# Side-chain changes in a minibinder for a CBS domain-containing protein

Our target is a CBS domain-containing protein, or possibly one domain of it. Its binding site spans helices, strands and a loop.

Target sequence: MNMKLVSSIDAVARSRLVTINVNALLVDVAKLLSDTQISLVVVCNSDGAMVGVITKTNIVQQFGRCGESACTTVAADVMTRDVAYCRPTDSLPDVLSMMEKRGFVHIPVVDENCKPSGVVNARDALRALMAEEKYEASLLRDYVMGIGYR

Starting minibinder, 83 residues: SEGERRFRETMAEFERVVADAREAAKNDPEAQEKFQVIINIVENIADMRRATSDPEDKQTDLIGLQLFVNRLAEEIEKFKESQ

In silico complex, binder last:
């Protein structure tokens, strides 16, 4: 049984990637998250390396703390810095396990230089595993059930 | 539709399982945190499902919901047996 890797779904993962610079205004990031139904935005430094992520939760928490300075707040001020991520060479079952352990359903894909190449969500991973196991749905269930055990 | 009926049934089961988790772990913050992590996954997948109009996306998300709701129920059962 060959493990399915993140690289096997790189086209769909790439299509989910949205990046912004650390100096982007938070109001513009909020518009992006509001207008396009994007669940996660990857924050990059000037070298293009990922340094954080922003979700709708980050936006809501910032609104609760700061009314007047919202027009000058930048992505770096509110982003989550301890970012769960995966690599193209990681297996999709291991990515699902990471999602379960961290409680997230969207995980950035980065290379060894921390440059983002995509975002994988639980749907992407499940669809890829189901395509491989389409006639044996019980095997897919066993993969997912076993992931949470680790 | 059948997919929407199964989604409603899965979310109703989820609510029952969440109530069971909270009662079982009411005096155990570590267990509460472990259950909350899986609860978050289920809610995030449900949000993704509500946001898509693609039928294949909706079906994949429904399978994911069912798997993680079952996972939560199993973790609650393991917790109860360890008490």

Binder helix 2 lies against target G103, V105, H106 and N121, while helix 3 meets target E100, R123, L126, R127 and M130. Every structure and effect on binding here is a computational prediction, not a measurement. Each step alters the working design, the best so far.

## Step 1: T60L

Problem: Would T60L outcompete the starting design?

Solution: No, it is predicted to lose. On helix 3, threonine touches target R123, L126 and R127. Leucine reaches target M130 but gives up L126, so its shape may suit this patch poorly. We keep the starting design.

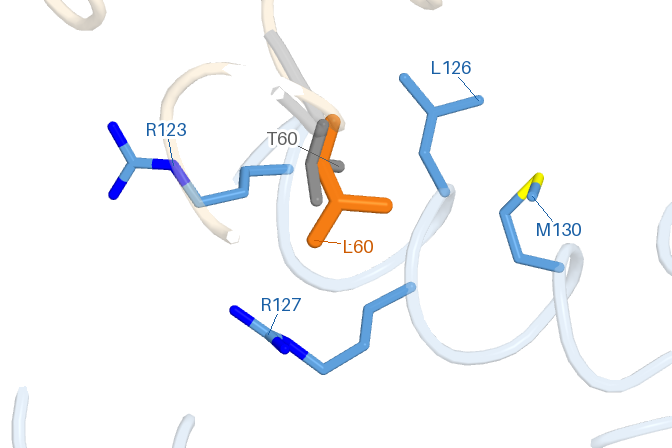
T60L, with the old side chain gray, the new one orange, and target R123, L126, R127 and M130 blue. Throughout, dashed lines are the polar contacts of just the one model drawn; the text goes by what most predictions agree on, which may be fewer bonds.

## Step 2: G64V

Problem: Should we worry about binding with G64V?

Solution: Yes, binding is predicted to worsen sharply. This helix 3 glycine only grazes target L126. Valine presses against it, while binder T60 loses contact with target R127. The added bulk may hold the helix away, and G64 stays.

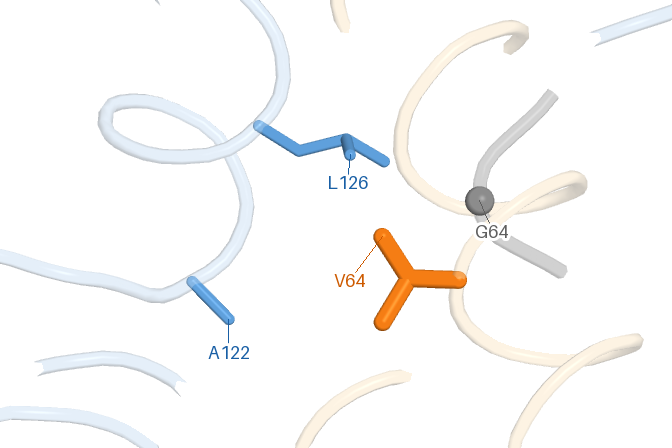
G64V beside target A122 and L126.

## Step 3: D61E

Problem: Does D61E help, hurt or do neither?

Solution: It hurts badly in the prediction. Either acid on helix 3 forms a salt bridge with target R123, but the binder sits differently with glutamate. Perhaps the extra methylene preserves the pairing only by displacing the binder. We keep D61.

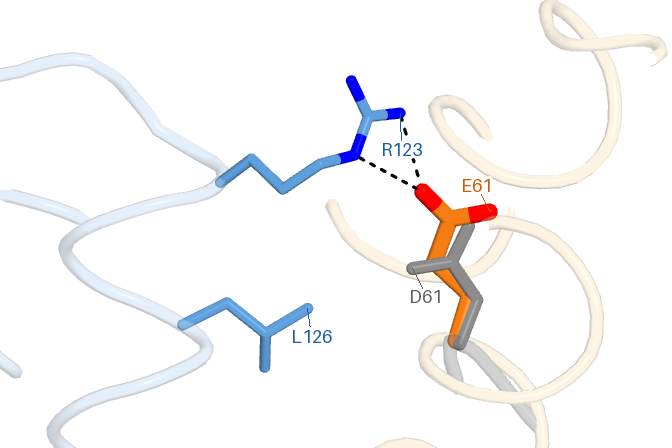
D61E with target R123 and L126, the old binder overlaid on the new pose.

## Step 4: T60I

Problem: After T60I, is binding more or less avid?

Solution: More avid, the prediction says. Isoleucine keeps threonine's contacts with target R123, L126 and R127 and adds M130. Like threonine, and unlike leucine, it branches at the beta carbon, which may preserve the fit while adding nonpolar surface. T60I enters the working design.

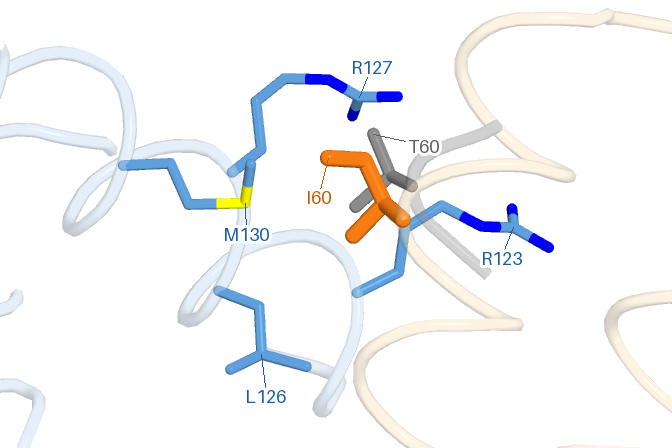
T60I among target R123, L126, R127 and M130.

## Step 5: I45Y

Problem: What does I45Y do to binding?

Solution: It severely impairs predicted binding. Isoleucine on helix 2 rests against target V105, whereas the tyrosine variant cannot be placed reliably. The ring is probably too large for this space, and I45 stays.

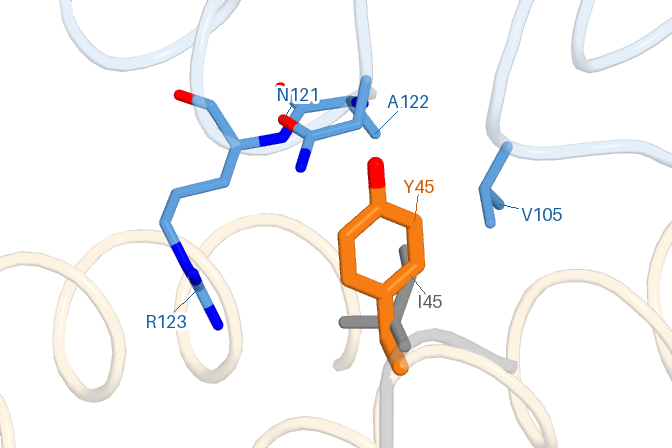
I45Y overlaid on the earlier pose, near target V105, N121, A122 and R123.

## Step 6: D57L

Problem: Would D57L outcompete the working design?

Solution: No, it is expected to lose heavily. Aspartate on helix 3 forms salt bridges with target R123 and R127. Leucine has no charge to offer them, which may explain why no dependable complex emerges. We keep D57.

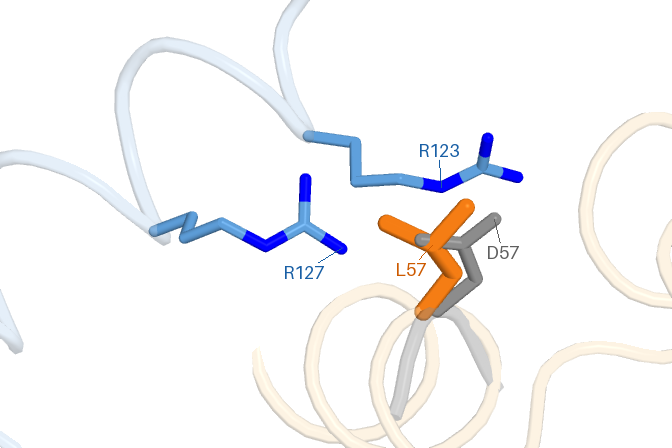
D57L overlaid on the earlier pose, with target R123 and R127.

## Step 7: V37E

Problem: Is V37E cause for concern?

Solution: Yes, modelled binding falls steeply. Valine on helix 2 skims target residues E100 through G103; with glutamate, the binder's placement is uncertain. Greater length or repulsion from target E100 could be responsible. We drop the change.

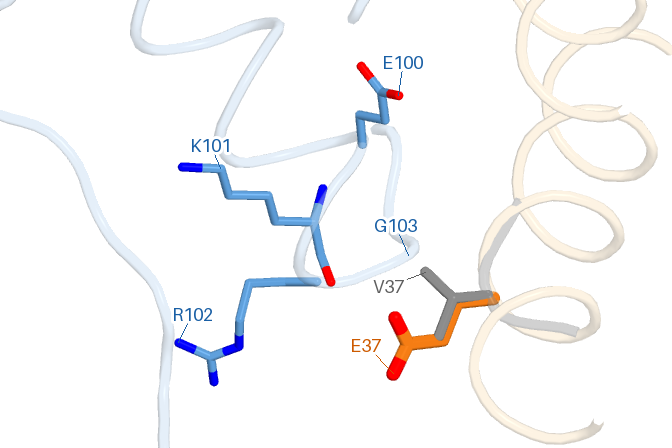
V37E overlaid on the earlier pose, beside target E100, K101, R102 and G103.

## Step 8: L67Y

Problem: How would you rate L67Y: helpful, harmful or neutral?

Solution: Very harmful to predicted binding. Leucine on helix 3 lightly brushes target L126 and V144, and the variant has no convincing placement. Such faint contacts explain little, though a bulky ring may not fit. L67 stays.

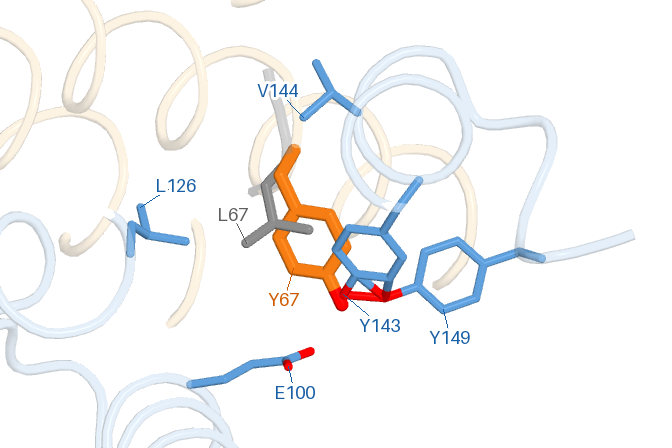
L67Y overlaid on the earlier pose, amid target E100, L126, Y143, V144 and Y149.

## Step 9: D61Q+R71F

Problem: With D61Q+R71F, does the binder hold more or less tightly?

Solution: Far less tightly, as computed. On helix 3, D61 pairs with target R123, while R71 pairs with target E100 and touches Y149. The variant lacks both charges and cannot be positioned with confidence. Lost salt bridges are a likely cause, but we cannot blame either change alone. Neither is kept.

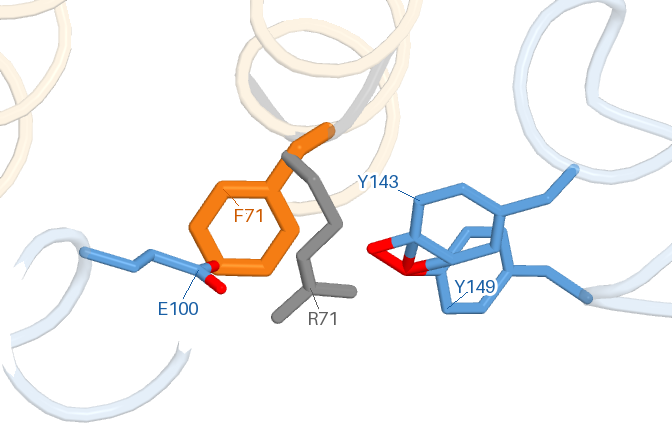
R71F overlaid on the earlier pose, near target E100, Y143 and Y149.

## Step 10: F68S

Problem: How does F68S affect binding?

Solution: It greatly weakens predicted binding. Phenylalanine on helix 3 lies against target E100, whereas serine makes no lasting contact. Binder R71 trades its salt bridge to E100 for a hydrogen bond to that residue's backbone, and binder M48 leaves target H106. The ring may therefore support the surrounding interface. We keep F68.

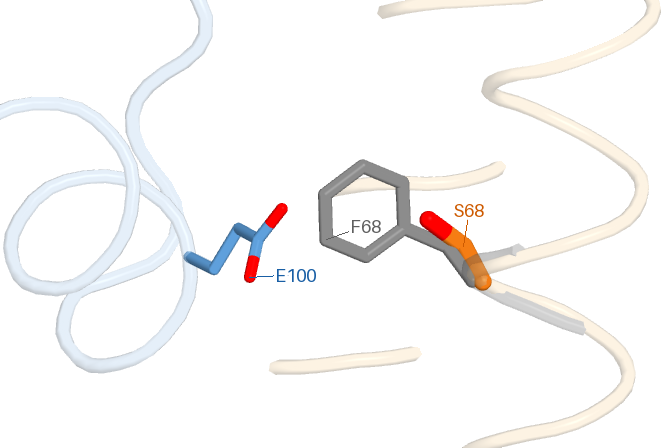
F68S beside target E100.

## Step 11: D57Q

Problem: Would D57Q beat the working design to the target?

Solution: No, it is predicted to trail far behind. Glutamine can hydrogen-bond but cannot reproduce aspartate's salt bridges to target R123 and R127, and the binding arrangement becomes doubtful. Polarity alone seems insufficient here, so D57 remains.

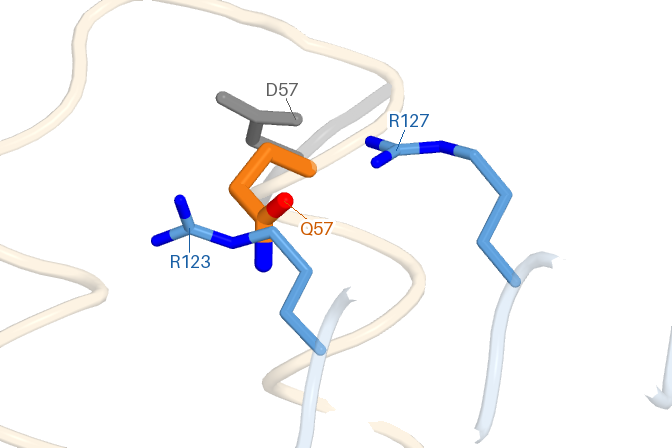
D57Q overlaid on the earlier pose, with target R123 and R127.

## Step 12: I41H

Problem: Should I41H worry us?

Solution: Yes, much poorer binding is expected. Isoleucine on helix 2 nestles against target E100, G103 and V105, while histidine yields no trustworthy arrangement. A flat, polar ring probably fits this spot less well than an aliphatic side chain. We discard it.

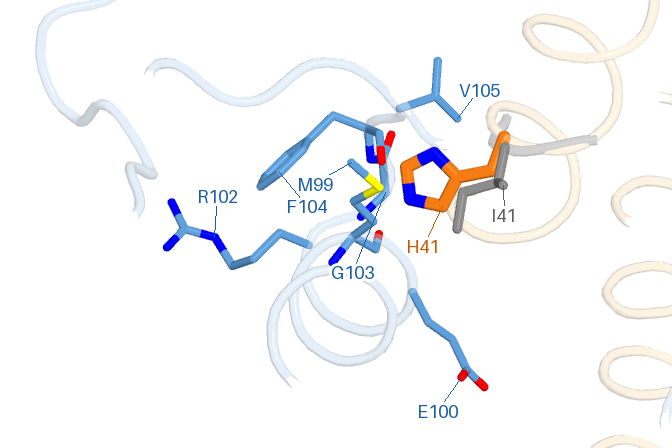
I41H overlaid on the earlier pose, with target residues including E100, G103 and V105.

## Step 13: M48R+L67F

Problem: Does M48R+L67F help, hurt or make no difference?

Solution: It hurts modelled binding severely. M48 on helix 2 touches target V105, H106 and N121, and its backbone hydrogen-bonds to R123; binder L67 has only glancing contacts. The variant's position is unresolved. Arginine may repel target R123, or phenylalanine may crowd helix 3, but this step cannot separate them. Both are dropped.

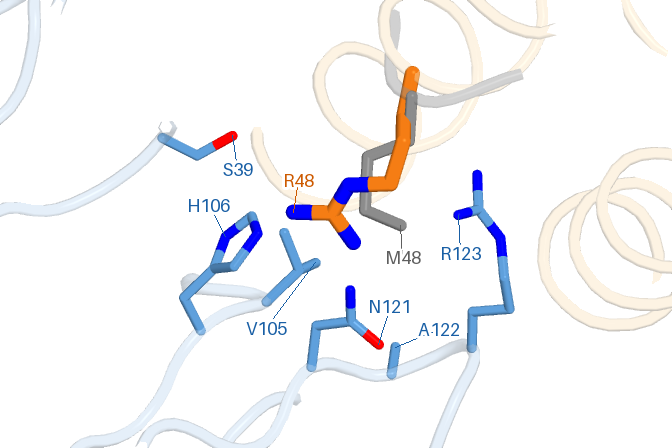
M48R overlaid on the earlier pose, with target residues including V105, H106, N121 and R123.

## Step 14: D57G

Problem: After D57G, is binding tighter or looser?

Solution: Much looser, by prediction. Glycine removes the side chain that bridges target R123 and R127, and no reliable placement remains. It may also destabilize helix 3, but the loss shared with leucine and glutamine is the negative charge. D57 stays.

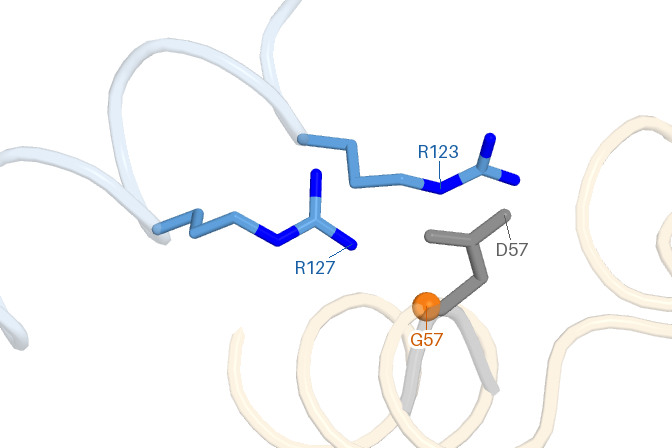
D57G overlaid on the earlier pose, with target R123 and R127.

## Step 15: E56Q

Problem: What effect does E56Q have?

Solution: It leaves predicted binding about the same. Both side chains on helix 3 scarcely reach target R127, so this charge seems to matter little, unlike its neighbor's. The working design retains E56.

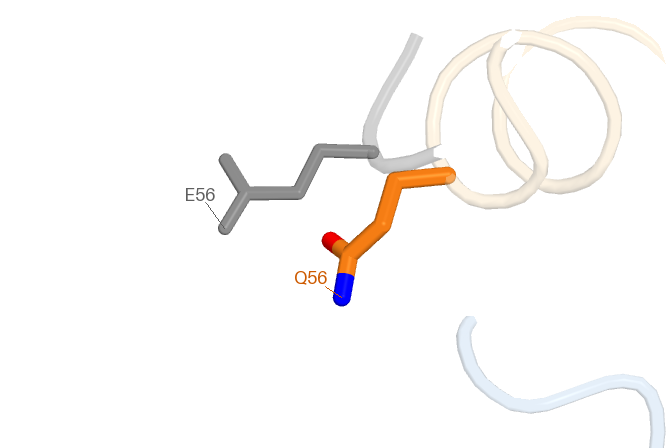
A close-up of E56Q on the binder.

## Step 16: N44Q

Problem: Would N44Q outcompete the working design?

Solution: Yes, it is expected to. Asparagine on helix 2 touches target V105. Glutamine keeps that contact and hydrogen-bonds to the backbone of target G103, presumably because an extra methylene brings its amide within reach. We carry N44Q forward.

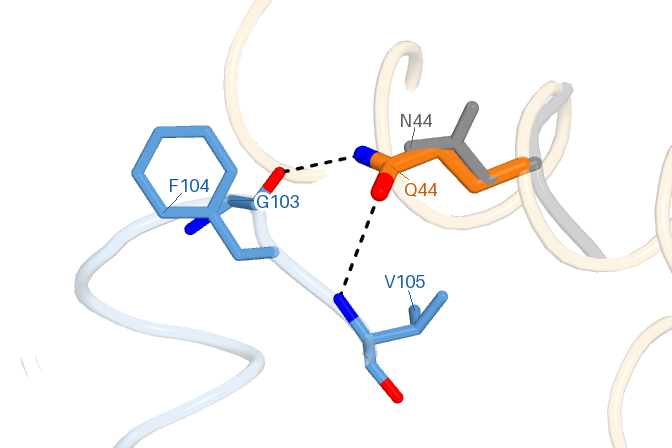
N44Q beside target G103, F104 and V105.

## Step 17: V37N+I41V

Problem: Need we worry about V37N+I41V?

Solution: No, binding is predicted to improve. Where V37 hardly meets the target, asparagine lies against target K101, R102 and G103 and hydrogen-bonds to the K101 backbone. The smaller V41 keeps target G103 and V105 but releases E100. Elsewhere on helix 2, N40 now touches target G103, and I45 touches target A122. The helix may settle better against the loop, though neither change can take sole credit. Both join the working design.

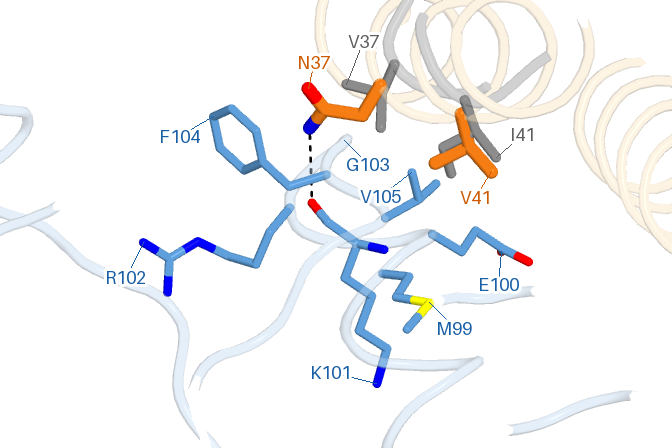
V37N+I41V along target residues M99 through V105.

## Step 18: I38K+F68K

Problem: Is I38K+F68K helpful, harmful or neutral?

Solution: Harmful, according to the prediction. Beforehand, I38 on helix 2 touches target E100, and F68 on helix 3 touches target L96 and E100. Both lysines form salt bridges with E100, but the L96 contact disappears. Binder V41 and D61 gain packing against target F104 and R123, respectively. Meanwhile, binder N40 and I45 lose their new contacts, and Q44 loses a hydrogen bond to the target V105 backbone. The added charge pairs apparently do not repay these losses, though each change's share is unknown. We keep neither.

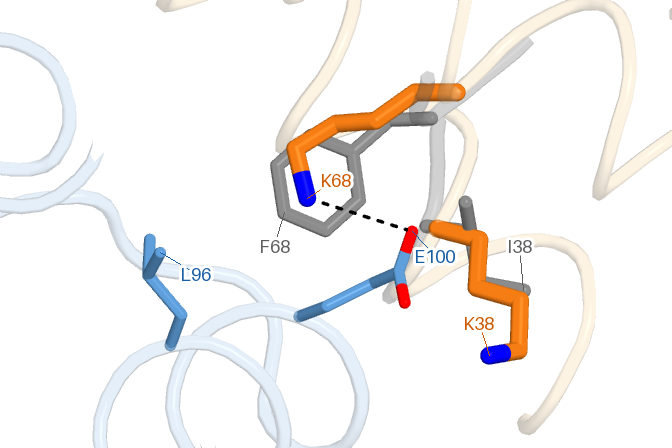
I38K+F68K with target L96 and E100.

## What this target wants

The best design carries V37N+I41V+N44Q+T60I. It is predicted to bind far better than the start, and its interface is modelled with confidence.

Final sequence: SEGERRFRETMAEFERVVADAREAAKNDPEAQEKFQNIINVVEQIADMRRATSDPEDKQIDLIGLQLFVNRLAEEIEKFKESQ

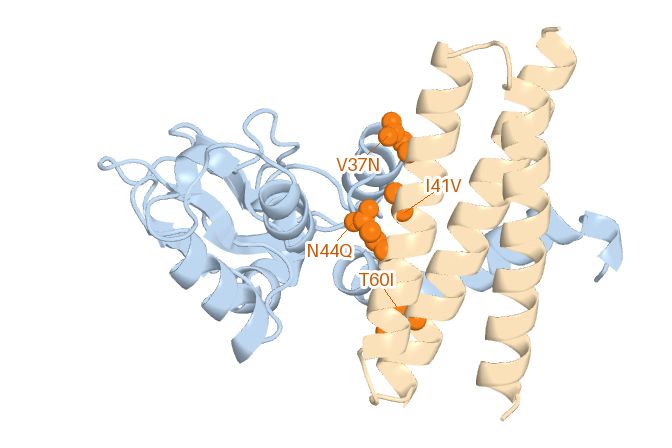
The final complex, with the target pale blue, the binder pale orange and side chains that differ from the start as orange spheres.

On binder helix 3, the predictions favor aspartates at 57 and 61 facing the target's arginines, with R71 paired to target E100. They favor nonpolar packing alongside: beta-branched I60 against target L126, I63 against target M130, and aromatic F68 against target L96 and E100.

On helix 2, they favor neutral amides that reach the target's backbone, namely Q44 and N37, the latter tested only together with compact V41. Nonpolar I45 and M48 complete this face against target residues N121 through R123.

The predictions discourage removing the charge at binder position 57, lengthening the acid at 61, placing glutamate at 37, adding bulk at 64, or putting polar rings at 41, 45 or 67. They also suggest that a new salt bridge is a poor bargain when it costs the surrounding fit.